# Nanobody changes against a DUF982 domain-containing protein

The nanobody covered a mostly helical surface of a DUF982 domain-containing protein from the Brucella/Ochrobactrum group, where leucines lay among charged side chains beside a histidine-bearing loop. All structures and effects on binding described here were computed, not measured.

Target sequence: MPWGKPVDVQLYGIGKYRVVPDTATAARCLLEDWPEDAHGKEYEEALQACLADLEGLPNTARKSFVKAAKAAGLTIRPCQWH

Starting nanobody: QVQLQESGGGLVQAGGSLRLSCAASGSGNKQKQIGWYRQAPGKLRELVAAIQPWSNREYADSVKGRFTISRDNAKNTVYLQMNSLKAEDTAVYYCNALTTHMHGMLAYWGQGTQVTVSS

Co-folded model of the target and the binder:
């Protein structure tokens, strides 16, 4: 499900942002690119919200992803293509 | 294609213990998270415990201190040790594996194993 407001997350070093426009991309970031020391409660809540969204259920996937990124200390900025 | 086979469910008296097993097979040996969910009649499915490749573990508050998730990588099997069982733990328990592919995340589910805790 596309997000109306994509999120840019600094996952790959200084100045290197990943555009996260939808739940599928968010789930890949969580499963492939997430900092090893940030797999706590917020991380798991984000995965559960992404799973719910992909199953077509009510969810908070974008909000939970942003919360997990903040808990991981990752920089977030508004996406440039709103 | 990941296939998940649960085992170890059954009937047990309150205060007792059970150990559930989830054996994973197939081309998806790259599971990023394996977890246990449960669903009691009339209730929503809930996460019970999850484990990631570097052994980070998360538990539902209702099972902390009583349940332990662990993994045997050589057997590609995840276990849920359930101690001090209560009637409210009665549910169908499902194994779940999360993997990635080119277009996002895939979730695989086992067929479930019944756990019944009698008073």

Numbering is sequential along each chain rather than by an antibody scheme. Each mutant was made from, and compared with, the best design so far, called the parent.

## 1. E58L, T100I and H103G

Together, E58L, T100I and H103G were predicted to make a looser binder than the parent. In the parent, E58 of CDR2 had rested on target G40 and E44. In CDR3, T100 had touched target L31 and hydrogen-bonded to E32, while H103 grazed A24. Isoleucine cannot make that bond, but the mutant had no reliable pose from which to assign blame.

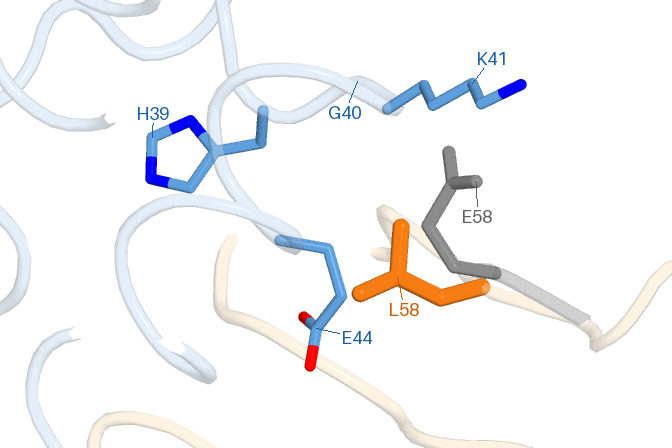
E58L overlaid on the parent's pose near target H39, G40, K41 and E44, with the old side chain gray, the new one orange and target residues blue. These views use one predicted model apiece and draw its polar contacts as dashes; the discussion ignores those that don't recur across predictions.

## 2. N56F, L98I and H103G

It seemed that N56F, L98I and H103G left predicted affinity far lower. N56 in CDR2 had lain against target H39, and L98 in CDR3 against target L51. Added bulk, altered branching or a more flexible loop could each have mattered, but the complex was too uncertain to tell.

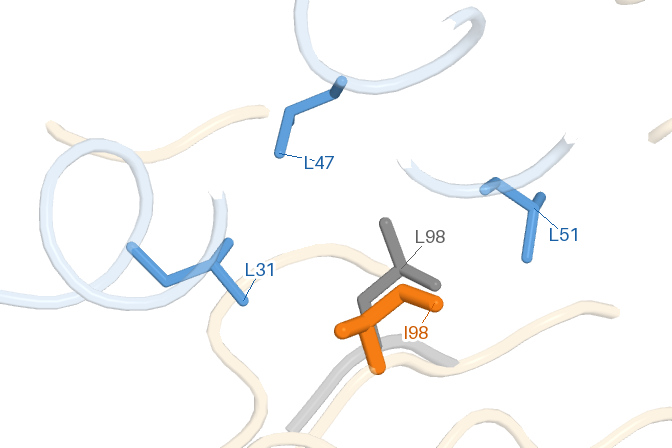
L98I superimposed on the parent's pose, with target L31, L47 and L51.

## 3. T99L

With T99L, modelled binding deteriorated sharply. This CDR3 threonine had only brushed target L31, so its contacts did not explain why the mutant could not be placed with confidence. It may have supported the loop's shape.

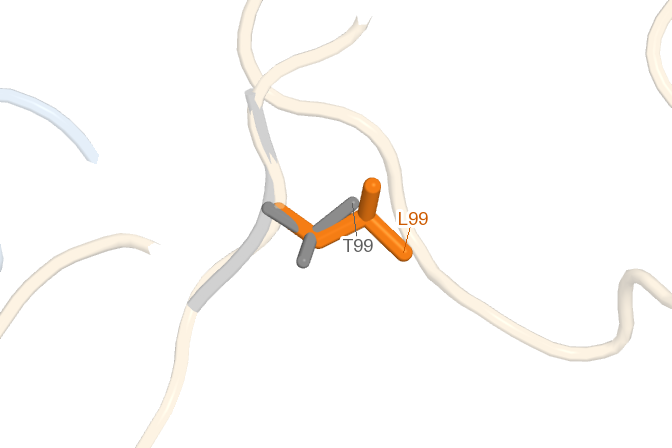
T99L laid onto the parent's pose, with no target residue near enough to draw.

## 4. W54V

Applied to this binder, W54V was predicted to be beneficial. Valine at this CDR2 position kept the tryptophan's contacts with target E36 and H39. Nearby, binder Q52 gained a hydrogen bond to the backbone of target G40, and binder P53 reached target Y43. The smaller side chain probably let CDR2 settle closer. This mutant became the parent.

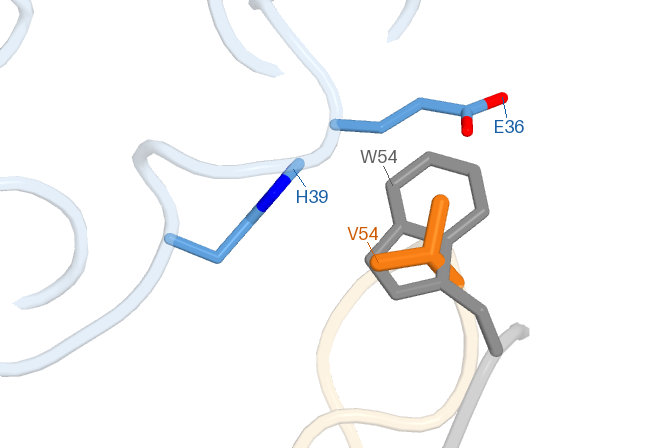
W54V beside target E36 and H39.

## 5. E58L

The E58L mutant showed reduced binding in the prediction. Glutamate had lain along target G40, K41 and E44, whereas leucine merely skimmed H39. Binder Q52 traded its bond to target G40 for bonds to H39 and Y43, and binder Q33 and Y37 lost hydrogen bonds to target E44 and Q48, respectively. In this parent, leucine apparently unsettled the surrounding polar network.

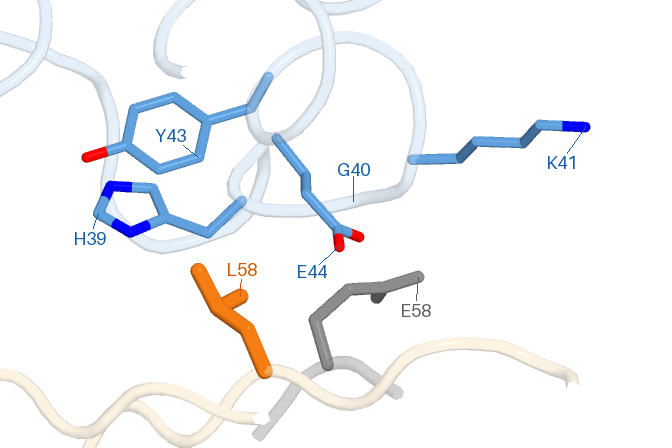
E58L with target H39, G40, K41, Y43 and E44.

## 6. Q52D, P53L and G104N

Combining Q52D, P53L and G104N gave a far looser predicted binder, with no trustworthy pose. Binder Q52 had hydrogen-bonded to target G40 and E44, P53 had leaned on H39 and Y43, and G104 in CDR3 had grazed A24 and R28. Aspartate near the acidic target E44 may have been repelled, though no change was isolated.

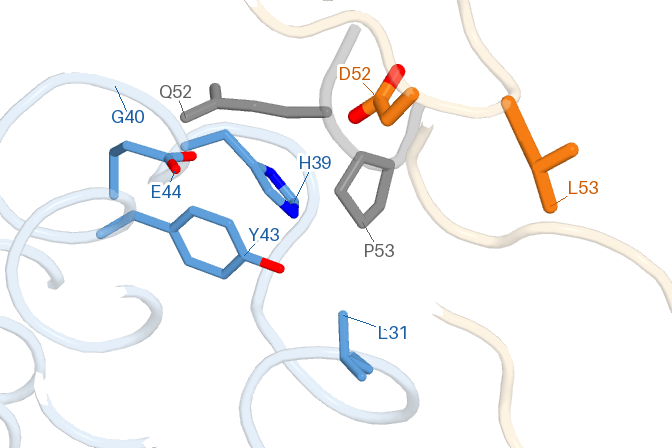
Q52D and P53L overlaid on the parent's pose, near target L31, H39, G40, Y43 and E44.

## 7. Q52N, H101F and G104P

Q52N, H101F and G104P appeared to leave computed affinity much lower. Asparagine shortened the side chain that had reached target G40, Y43 and E44. Phenylalanine replaced a CDR3 residue whose backbone bonded to target R28, and proline would have restricted that loop. Without a dependable complex, these effects could not be separated.

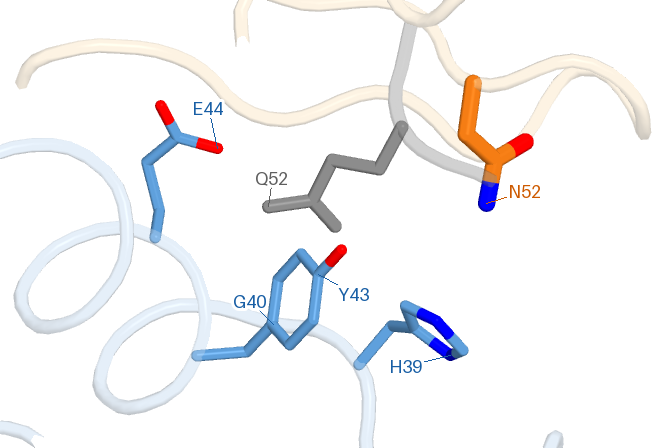
Q52N placed on the parent's pose beside target H39, G40, Y43 and E44.

## 8. G104D

For G104D alone, predicted binding deteriorated greatly. Glycine had sat at the fringe of target A24 and R28, and aspartate found no lasting partner despite the nearby arginine. Binder H103 gained contacts with target R28 and E32, but binder Y37 and Q52 lost their bonds to target Q48 and G40. CDR3 may have needed glycine's small size or backbone freedom, consistent with the earlier asparagine and proline mutants.

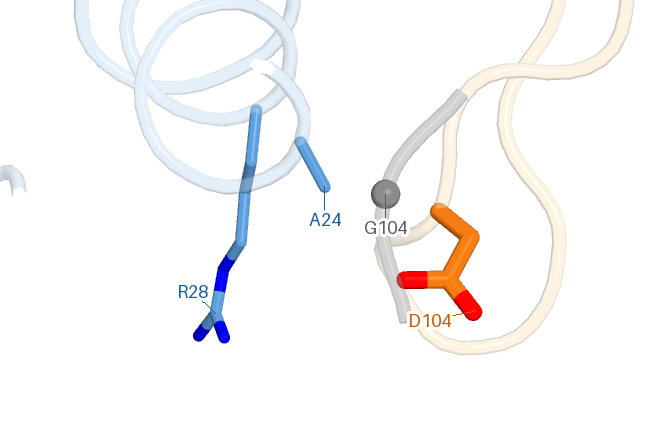
G104D near target A24 and R28.

## 9. P53K

P53K was predicted to be roughly neutral for binding. Lysine gave up the proline's packing against target H39 and Y43 and found no stable replacement. Binder Y37 lost target Q48, while binder L47 picked it up, and Q52's bond to target G40 disappeared. Proline thus seemed dispensable in this parent, which was retained.

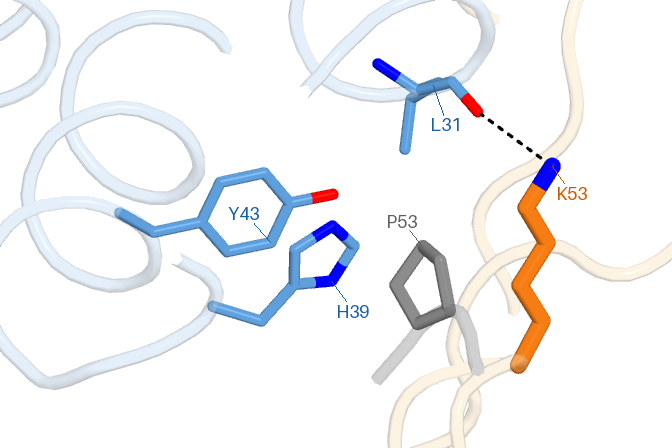
P53K with target L31, H39 and Y43.

## 10. Q52T, E58L and T100I

The mutant carrying Q52T, E58L and T100I showed improved predicted binding. Binder T52 rested on target H39, giving up glutamine's bonds to G40 and E44, and L58 lay on target G40 and E44. I100 lost the threonine's hydrogen bond but touched target R28 as well as L31 and E32, plausibly suiting the leucine and the nonpolar stems of its charged neighbors.

Binder Q33 and Y37 gained bonds to target Y43 and E44, while P53 and N56 lost their packing. No single change could be credited, and since E58L alone had been unfavorable, context evidently mattered. All three were carried forward.

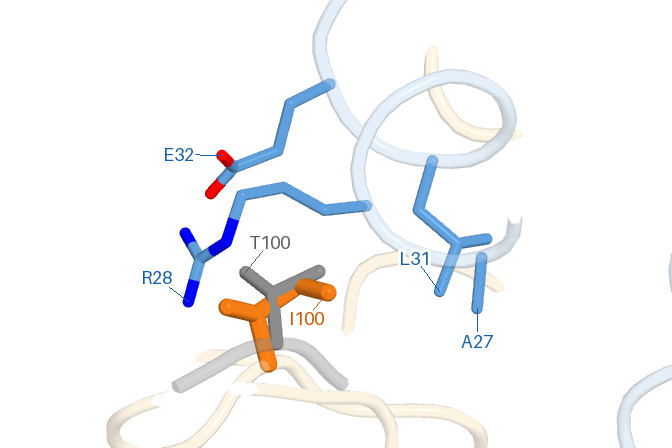
T100I against target A27, R28, L31 and E32.

## 11. A107Q

A107Q yielded a much looser binder in the model. Glutamine kept this CDR3 alanine's contact with target L51 and added a hydrogen bond to E55. However, the salt bridge from framework R45 to target E55 vanished, as did binder M105's contact with target C50. The longer side chain may have displaced the arginine, a loss that new contacts elsewhere did not offset.

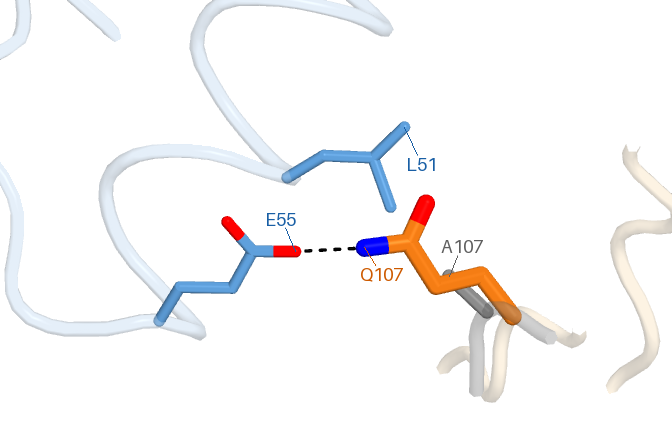
A107Q beside target L51 and E55.

## 12. H101V

H101V seemed to leave predicted affinity about where it was. Histidine had no persistent target contact in this parent, while valine bonded to target R28 through its backbone, which requires no particular side chain. Binder M105 gained target L47, but binder K32's packing on target E32 and the R45 salt bridge were lost. The parent was kept.

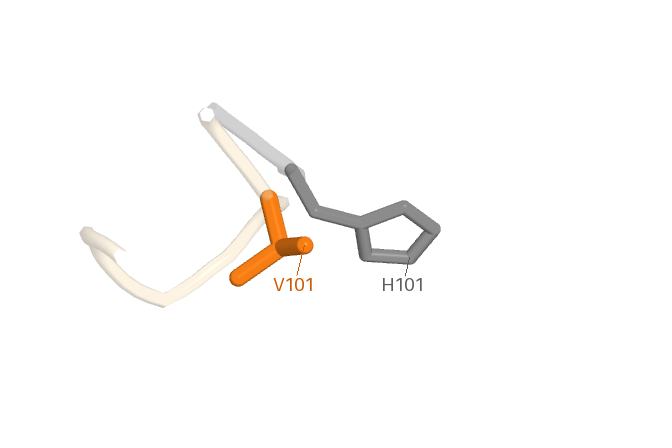
H101V, with no target residue within drawing range.

## 13. T52S, M102L and G104T

With T52S, M102L and G104T, computed binding fell steeply. Serine stayed on target H39 and added a hydrogen bond to it. Binder M102 and G104 had lightly touched target R28, and neither replacement held a contact. K32 in CDR1 lost target L31 and its salt bridge to E32. Removing the glycine was again a plausible cause, although it was not isolated here.

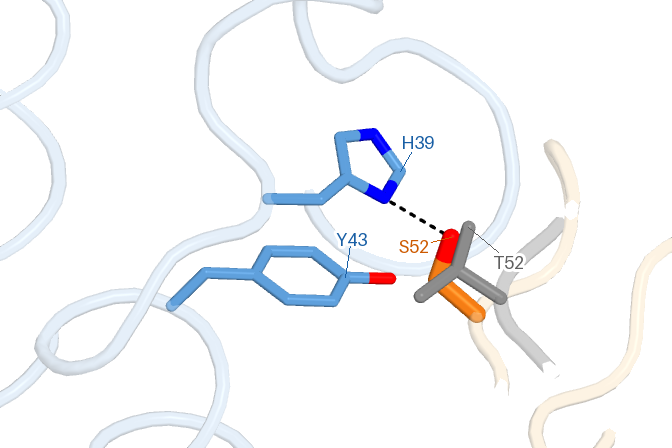
T52S next to target H39 and Y43.

## 14. L58F

L58F was predicted to benefit binding. Phenylalanine kept the leucine's contacts with target G40 and E44 and extended to K41. Its flat ring probably fitted over the exposed glycine backbone and the neighboring side-chain stems. Binder P53 returned to target H39 and Y43, although binder Q33 and Y37 lost their bonds to target Y43 and E44. This mutant became the parent.

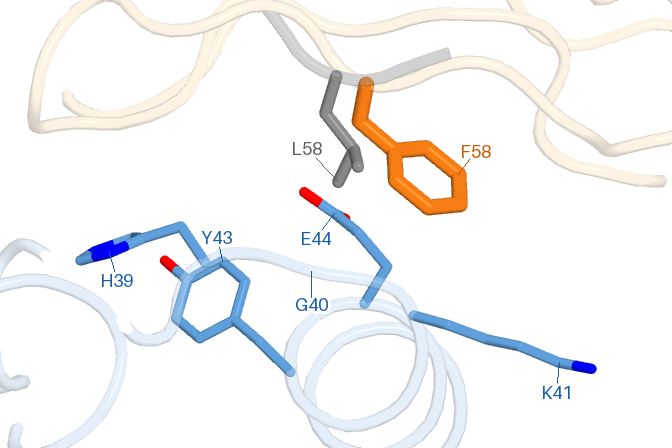
L58F with target H39, G40, K41, Y43 and E44.

## 15. T52G, P53V and F58V

The mutant with T52G, P53V and F58V showed greatly reduced modelled binding. Glycine lost the threonine's hold on target H39, and V53 lost the proline's contacts with L31, H39 and Y43. V58 reached only E44 of the ring's former partners, and binder K32 lost its salt bridge. Together, the changes seemed to strip away much of CDR2's packing.

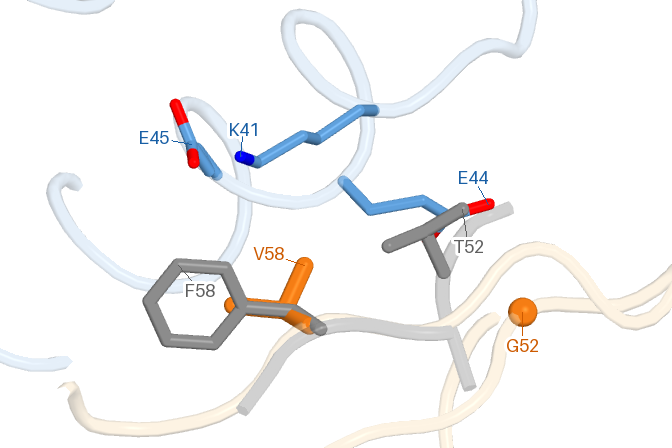
F58V and T52G near target K41, E44 and E45, with the parent laid onto the mutant's pose.

## 16. P53K, F58L and M105L

P53K, F58L and M105L produced a far looser predicted binder whose position on the target was unresolved. Besides the CDR2 proline and ring, the mutant lacked the CDR3 methionine that had nestled among target A27, L31, C50, L51 and L54. Branched leucine may have fitted this patch less well than flexible methionine, but it was never tried alone.

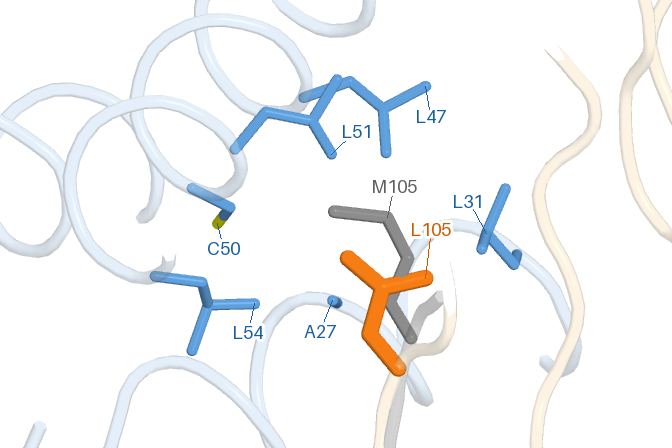
M105L overlaid on the parent's pose among target A27, L31, L47, C50, L51 and L54.

## The best design and what the target favored

Mutant 14 was the best overall, carrying Q52T, W54V, E58F and T100I relative to the start. It was predicted to bind far better than the starting nanobody, with a confidently modelled interface.

Final nanobody: QVQLQESGGGLVQAGGSLRLSCAASGSGNKQKQIGWYRQAPGKLRELVAAITPVSNRFYADSVKGRFTISRDNAKNTVYLQMNSLKAEDTAVYYCNALTIHMHGMLAYWGQGTQVTVSS

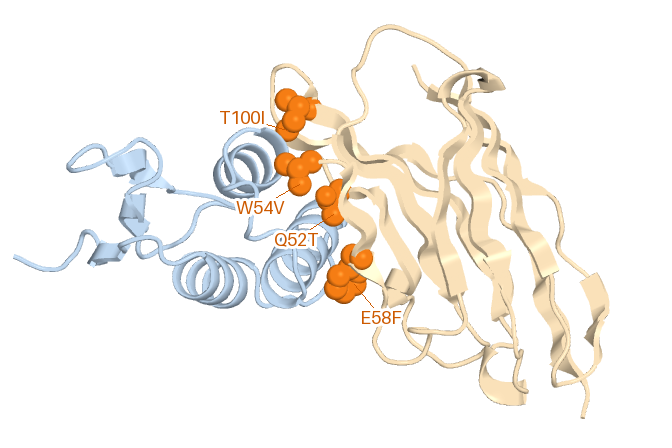
The final complex, with the target pale blue, the binder pale orange and side chains that differ from the start as orange spheres.

Around the target loop, the predictions favored a compact valine over tryptophan at binder position 54, against target E36 and H39, and an aromatic ring at 58, across target G40, K41 and E44. These were the gains traced to single changes. T52 on target H39 and I100 on target R28, L31 and E32 were supported only in combination. Binder P53 packed on target L31, H39 and Y43, though it had been replaceable in an earlier parent.

On the helices, the favored model kept nonpolar side chains on the hydrophobic patch: binder M105 at its center, L98 on target L47 and W109 on target L51. Around it, binder K32 and R45 formed salt bridges with target E32 and E55, binder Q33 hydrogen-bonded to target E44, and framework Y37 and L47 covered target Q48.

The predictions argued against leucine at binder position 99, glutamine at 107 and replacing G104. Residues that scarcely touched the target were not necessarily free to change, and an added hydrogen bond did not ensure better predicted binding when existing contacts were lost.